# Mutations in a minibinder against a Streptomyces ESX-1 secretion-associated protein

The target is an ESX-1 secretion-associated protein from Streptomyces, or possibly one domain of it.

Target sequence: MAQEHFTVHPEKLRALSRDFAHGSERLDAQVKRFADKAENVDDAFGVLSESTEALAKYVEMTQATVASLQQLRQQLGGYARGLDHSAASYEYTDAQHAAEFKGA

Starting binder sequence: SNLTPEETEEKFEEAAEEAAEEIREAGSDNEAVDILFEKMDKHTEEPSPVSLAAALAATKTLLSLL

Predicted structure:
Amino acid sequence: MAQEHFTVHPEKLRALSRDFAHGSERLDAQVKRFADKAENVDDAFGVLSESTEALAKYVEMTQATVASLQQLRQQLGGYARGLDHSAASYEYTDAQHAAEFKGA
Amino acid sequence: SNLTPEETEEKFEEAAEEAAEEIREAGSDNEAVDILFEKMDKHTEEPSPVSLAAALAATKTLLSLL
Repeated sequence: MAQEHFTVHPEKLRALSRDFAHGSERLDAQVKRFADKAENVDDAFGVLSESTEALAKYVEMTQATVASLQQLRQQLGGYARGLDHSAASYEYTDAQHAAEFKGA
Repeated sequence: SNLTPEETEEKFEEAAEEAAEEIREAGSDNEAVDILFEKMDKHTEEPSPVSLAAALAATKTLLSLL
């Protein structure tokens, strides 16, 4: 198989993978802090001082935000795993290419 | 009352649009993530309906760009 016009650097793919994994881990920690604070509606509205409608909307938005943050965390983790897989695939291909040139 | 439903919605829309624009103008994915963390930290330190709207908008905008 002919060499591609573009050289792949698996170590750069793994570096990018670590960035996404680190981002996912940071986001996981931040989501937990965010959710803990958001469940304490007293900090935002004060007990018995808000209408039932305003409180319900705040709770709904909080739940939507946490769900969206968890989805983002999962996507970042998925990108990290995909980049690791790609790096490993190119390392294997690169090793096969190097073996073909052993006799040169 | 200080906040009518219309005034609350306007504040939410302003905060959400500003946060979404900050994410779109980010020069990199790392910068966009840092902006999101700033919005989350603001809400965590001083919870409010407005800061919650900003965090949600930043999250959804970043999801749409990935």

All structures and binding outcomes here are predicted by computer, with designs compared by a model's score for the interface, and none is measured.

1. The first design makes L56F and T59I in the starting binder and is inferior by the score. Both positions lie on helix 3, where L56 rests against target T65 and T59 against target S68 and L69. The larger side chains may crowd that stretch of target helix, but the model cannot place this variant reliably. The start remains the running best.

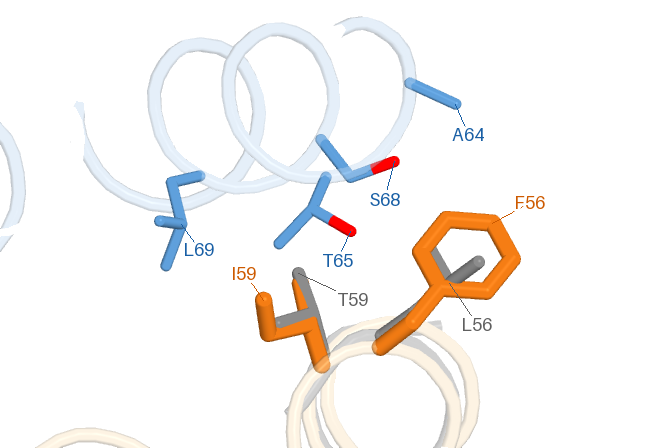
L56F and T59I beside target A64, T65, S68 and L69, with old side chains in gray, new ones in orange and target residues in blue. In every panel, a dashed line is a polar contact in that particular model; the discussion ignores those that don't recur across predictions.

2. With M40R and L62F, predicted binding is far weaker. Binder M40 reaches from helix 2 into a mostly nonpolar patch of target L27, Q30, V31, F34 and L69, while L62 on helix 3 meets target L72. Burying a charged arginine in that patch would probably be costly, though there is no dependable structure and L62F may share the blame.

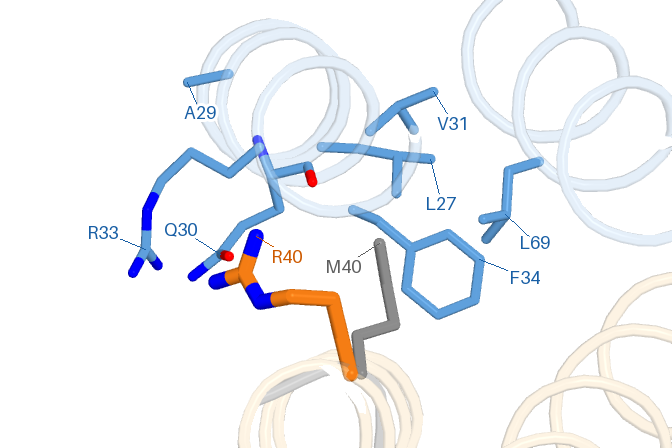
M40R, laid onto the earlier design's pose, among target L27, Q30, V31, F34 and L69.

3. The pair D41A and L66Q is predicted to be harmful. On helix 2, D41 makes a hydrogen bond to target Q30 and a salt bridge to target R33, and the binder's last residue, L66, lies against target Y79. An alanine side chain can make neither polar interaction, and glutamine is a less greasy partner for a ring. Either could matter, as the new contacts are uncertain.

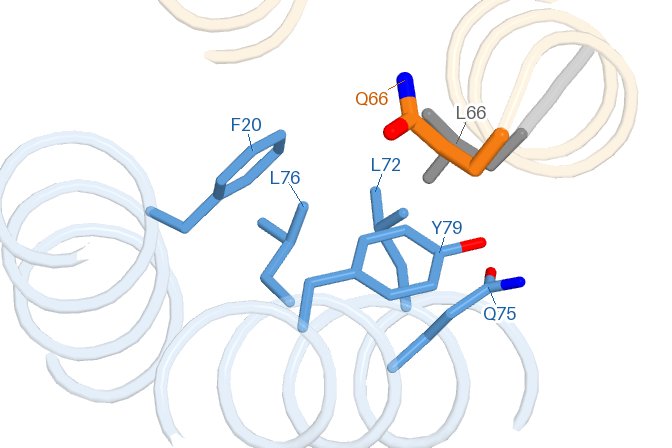
L66Q near target F20, L72, Q75, L76 and Y79.

4. Combining F37N with L52R gives a design that is far inferior by the score. F37 on helix 2 covers target R26, L27 and Q30, and L52 on helix 3 nestles among target F34, Y58, M61, T62 and T65. No trustworthy arrangement emerges for the variant. Both mutations put polar groups where hydrophobic side chains sit, which plausibly explains the loss.

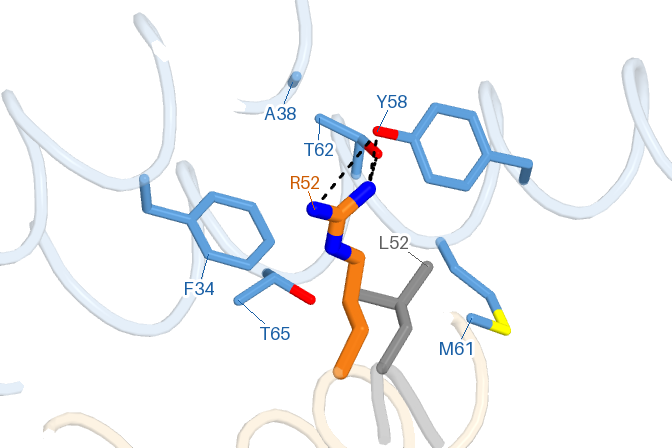
L52R with target F34, Y58, M61, T62 and T65.

5. L36F and D41N, both on helix 2, make predicted binding weaker. Binder L36 touches target L69, and phenylalanine needs more room there. Asparagine at binder position 41 could still form a hydrogen bond but lacks the charge to pair with target R33. These are chemical arguments only, since the variant's placement is unresolved.

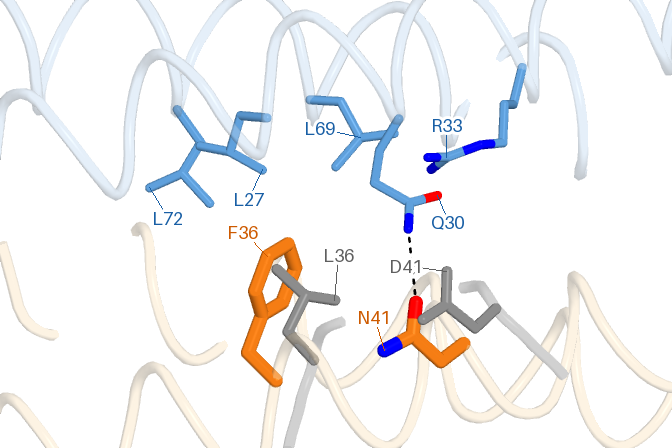
L36F and D41N alongside target L27, Q30, R33, L69 and L72.

6. The single mutation T44M makes predicted binding far stronger. Near the end of helix 2, threonine reaches only target K37, whereas methionine lies along target R33, F34 and K37. Its long, flexible, nonpolar side chain seems well suited to the aromatic ring and the aliphatic stems of the two basic residues. Elsewhere, binder P47 picks up target A44, and binder M40 loses target L27. T44M is carried forward in the new running best.

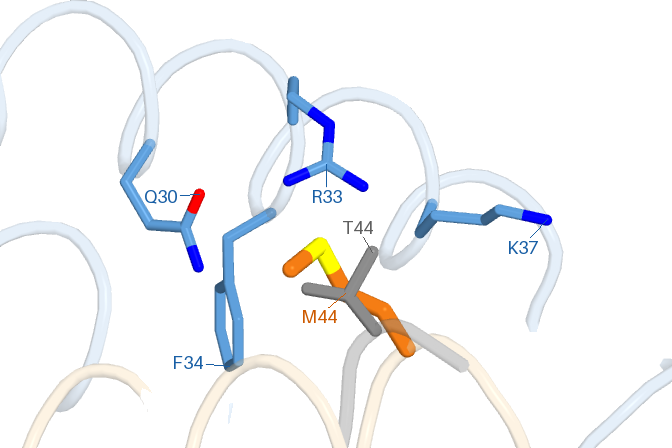
T44M next to target Q30, R33, F34 and K37.

7. Adding F37M and L52Y is predicted to be very harmful. Methionine gives up the flat ring that lies over target R26, L27 and Q30, and tyrosine brings a bulky ring and a hydroxyl into the leucine's niche by target F34 and Y58. Overfilling that niche is a reasonable guess, but the model offers no firm geometry and the two effects cannot be separated.

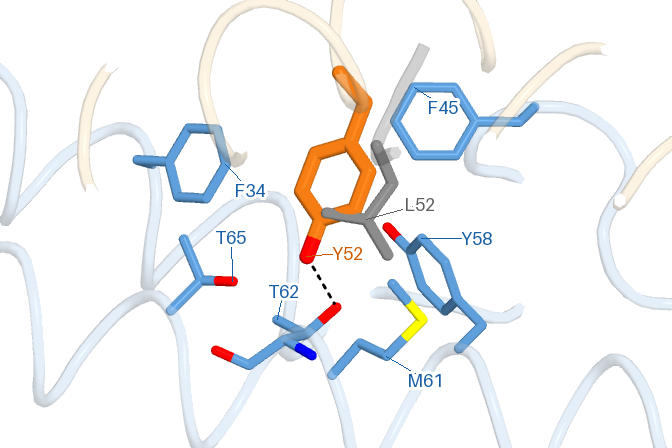
L52Y amid target F34, Y58, M61, T62 and T65.

8. A design with L36I and L52A is far inferior by the score. Binder I36 only grazes target L69 and L72. Binder A52 loses the leucine's contacts with target F34, Y58 and M61 and just brushes T62 and T65. Binder F12 and L56 gain target K57 and M61 respectively, while the backbone hydrogen bond between binder L66 and target Y79 disappears. Thinner packing at both mutated sites is the likely cause.

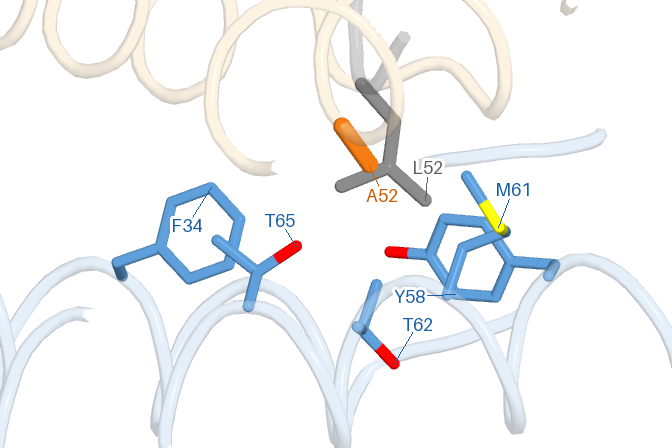
L52A facing target F34, Y58, M61, T62 and T65.

9. With D34E and H43A on helix 2, predicted binding is much weaker. In the running best, D34 forms a salt bridge with target R26, and H43 lies against target F34 and Y58, hydrogen bonding to the tyrosine. Glutamate keeps the charge at a longer reach, while alanine removes both ring and hydrogen bond. The latter looks more drastic, but no reliable complex is available to check.

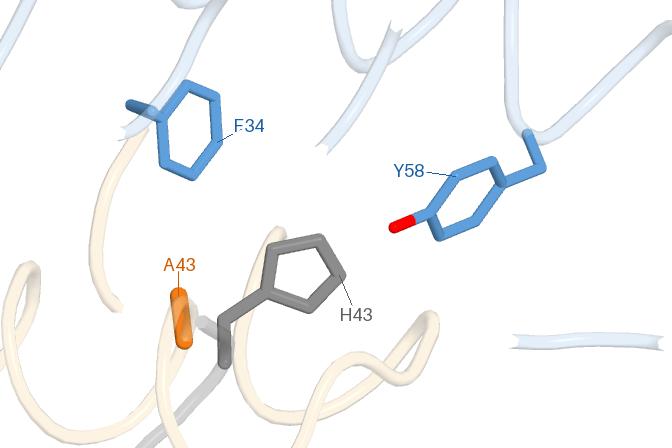
H43A opposite target F34 and Y58.

10. F37Q on its own is predicted to be very harmful. The phenylalanine contacts target R26, L27 and Q30, and the glutamine keeps R26 and Q30 and adds hydrogen bonds to both. Farther off, binder P47 loses target A44, binder A55 loses target F34, and the backbone hydrogen bond between binder L66 and target Y79 goes. The position appears to prefer a nonpolar side chain, perhaps because the new hydrogen bonds do not repay the cost of taking an amide out of water.

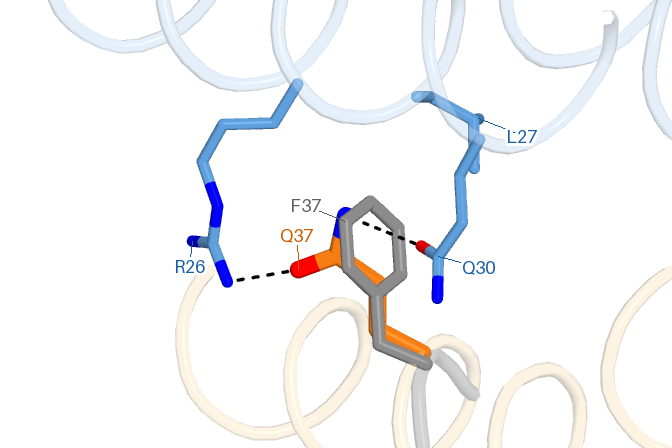
F37Q against target R26, L27 and Q30.

11. D34S together with P47F is far inferior by the score. Serine cannot keep the salt bridge to target R26. Binder P47 sits in the loop between helices 2 and 3, touching target A44, and phenylalanine there would add bulk and release proline's hold on the backbone. The variant's position is too uncertain to say which matters.

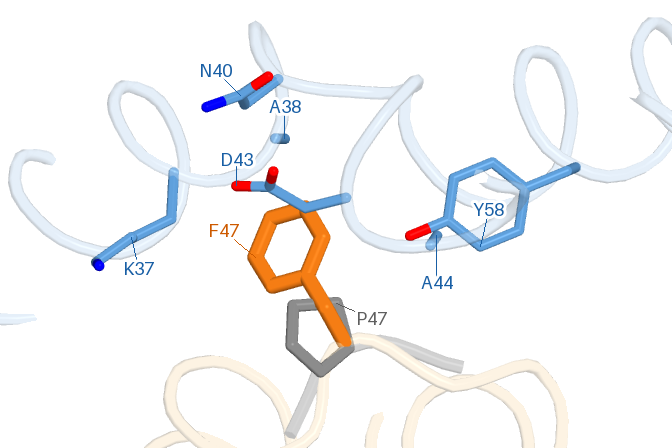
P47F, superimposed on the earlier design's pose, near target K37, A38, N40, D43 and A44.

12. Two tryptophans, P47W and L52W, make predicted binding far weaker. One replaces the loop proline by target A44, and the other replaces the leucine enclosed by target F34, Y58, M61, T62 and T65. The model does not settle on a binding mode. An indole may simply be too large for one or both sites.

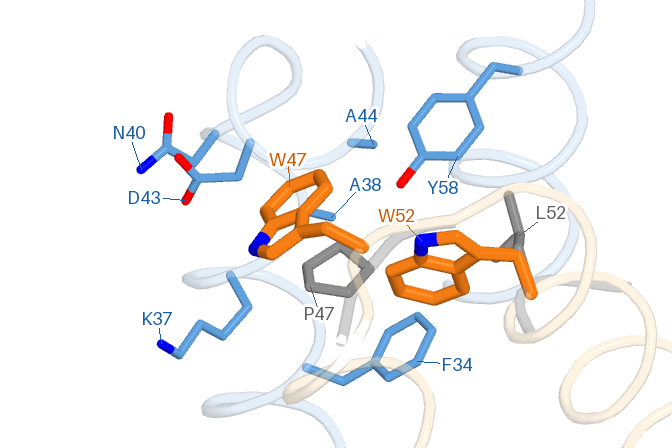
L52W and P47W, overlaid on the earlier design's pose, with target F34, K37, A44 and Y58.

13. The combination of L36F and L66R is predicted to be very harmful. Binder L36 lies against target L69, and in the running best L66 contacts target L72 and Y79, with a backbone hydrogen bond to the latter. Extra bulk at the first site or a charge at the second could be responsible, though the new contacts cannot be read with confidence.

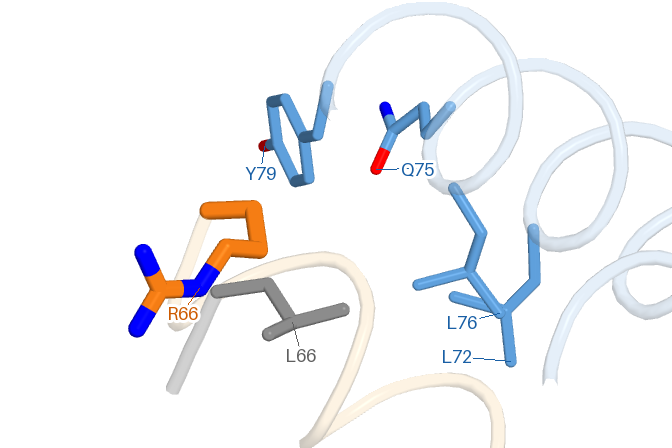
L66R by target L72, Q75, L76 and Y79.

14. The combination of F37I and P49F is superior by the score. At the start of helix 3, P49 touches only target Y58 in the running best, while phenylalanine spreads over target A54, K57, Y58 and M61. Binder I37 stays nonpolar and keeps target R26 and Q30 but loses L27, and binder L52 loses target F34. The broader aromatic contact may outweigh these losses, although neither mutation is tested alone. Both join T44M in the running best.

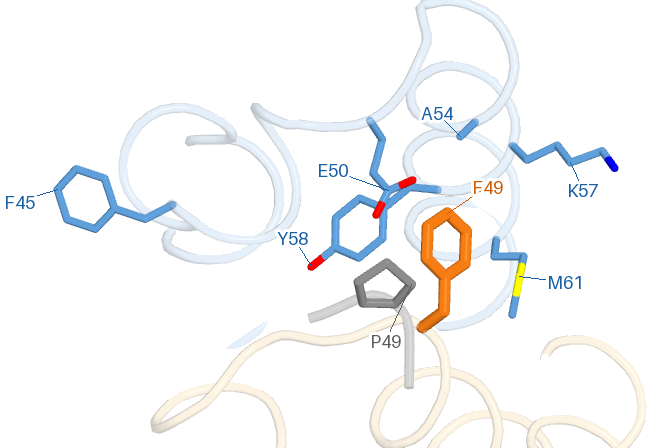
P49F with target A54, K57, Y58 and M61.

15. M40L with L66V is predicted to be harmless, leaving the score about level. Leucine at binder position 40 keeps target F34 and L69 but gives up L27, Q30 and V31. Valine at the terminus keeps target L76, trades packing against Y79 for Q75, and has backbone hydrogen bonds to Q75 and Y79. Binder V33 and L36 gain target L27, and binder L56 gains target A64, so gains and losses may cancel. Neither mutation is kept.

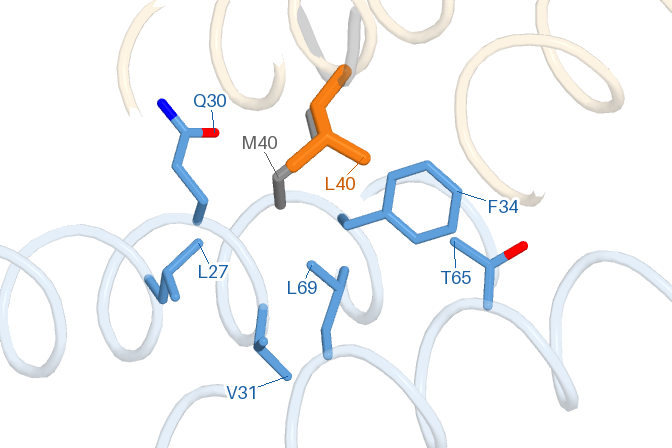
M40L among target L27, Q30, V31, F34 and L69.

16. With D29I and A55V, predicted binding is stronger. Early in helix 2, aspartate touches only target F20, whereas isoleucine contacts target D19, F20 and L76 and removes a negative charge near D19. On helix 3, alanine scarcely reaches target F34 and T65, and valine sits snugly against both. Binder F12, V33 and L36 also gain target M61, G23 and L27 respectively. Both mutations plausibly improve nonpolar packing, and they enter the running best together.

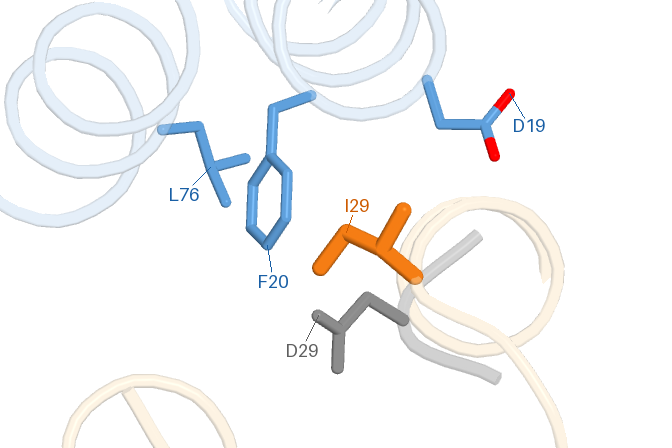
D29I beside target D19, F20 and L76.

17. L36F on its own is far inferior by the score. The leucine contacts target L27 and L69, and the ring keeps both and adds Q30. However, neighbouring binder M40 loses target V31 and L69, and binder D41 swaps its hydrogen bond to target Q30 for a salt bridge to R33. New contacts from binder N30 to target D19 and binder L52 to target F34 do not rescue it. The ring probably disturbs the packing around it, consistent with designs 5 and 13.

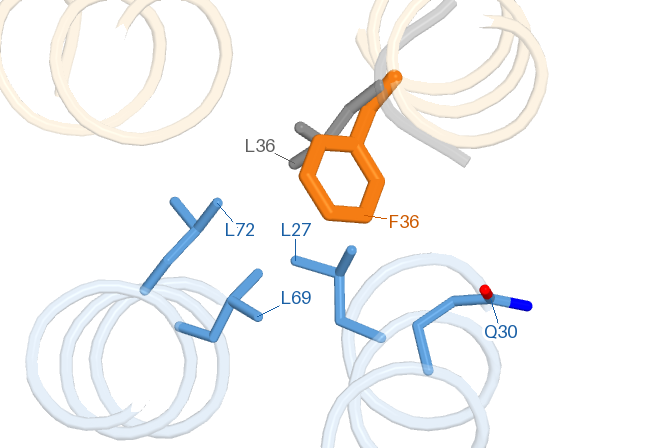
L36F near target L27, Q30, L69 and L72.

The best overall is design 16, which carries D29I, F37I, T44M, P49F and A55V. Its predicted binding is far stronger than that of the start, and its interface is modelled with confidence.

Final binder sequence: SNLTPEETEEKFEEAAEEAAEEIREAGSINEAVDILIEKMDKHMEEPSFVSLAAVLAATKTLLSLL

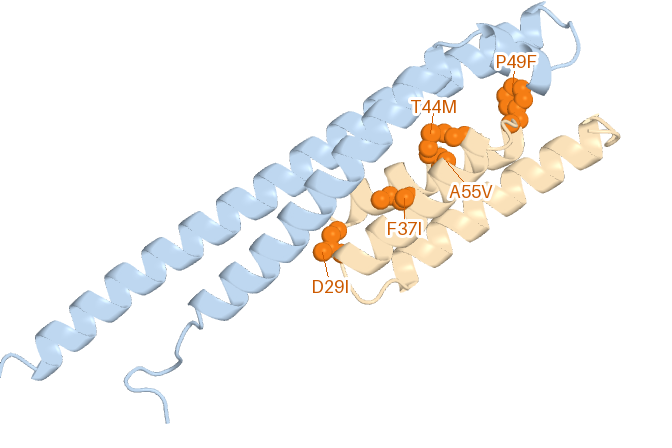
The whole final complex, with the target in pale blue, the binder in pale orange and the side chains that differ from the start as orange spheres.

The predictions favor a continuous nonpolar face on binder helices 2 and 3, fitted closely to the target's helices. At its centre, binder L36 and M40 cover target L27, V31, F34 and L69, and binder L52 sits among target Y58, M61, T62 and T65. Medium-sized hydrophobic side chains suit these positions, and leucine is tolerated at 40 alongside L66V. The clearest single gain is methionine at 44, over target R33, F34 and K37. Phenylalanine at 49 with isoleucine at 37 is favored as a pair, as is isoleucine at 29 with valine at 55. Around this face, the best design keeps polar links from binder D34, D41 and H43 to target R26, Q30 and Y58 respectively, though none is tested alone.

The predictions argue most directly against phenylalanine at binder position 36 and glutamine at 37, even though each makes new interactions. On the less certain evidence of paired mutations, they also disfavor arginine at 40 or 52, alanine or a large aromatic at 52, added bulk at 56 and 59, an aromatic in place of P47, and a polar or charged side chain at 66.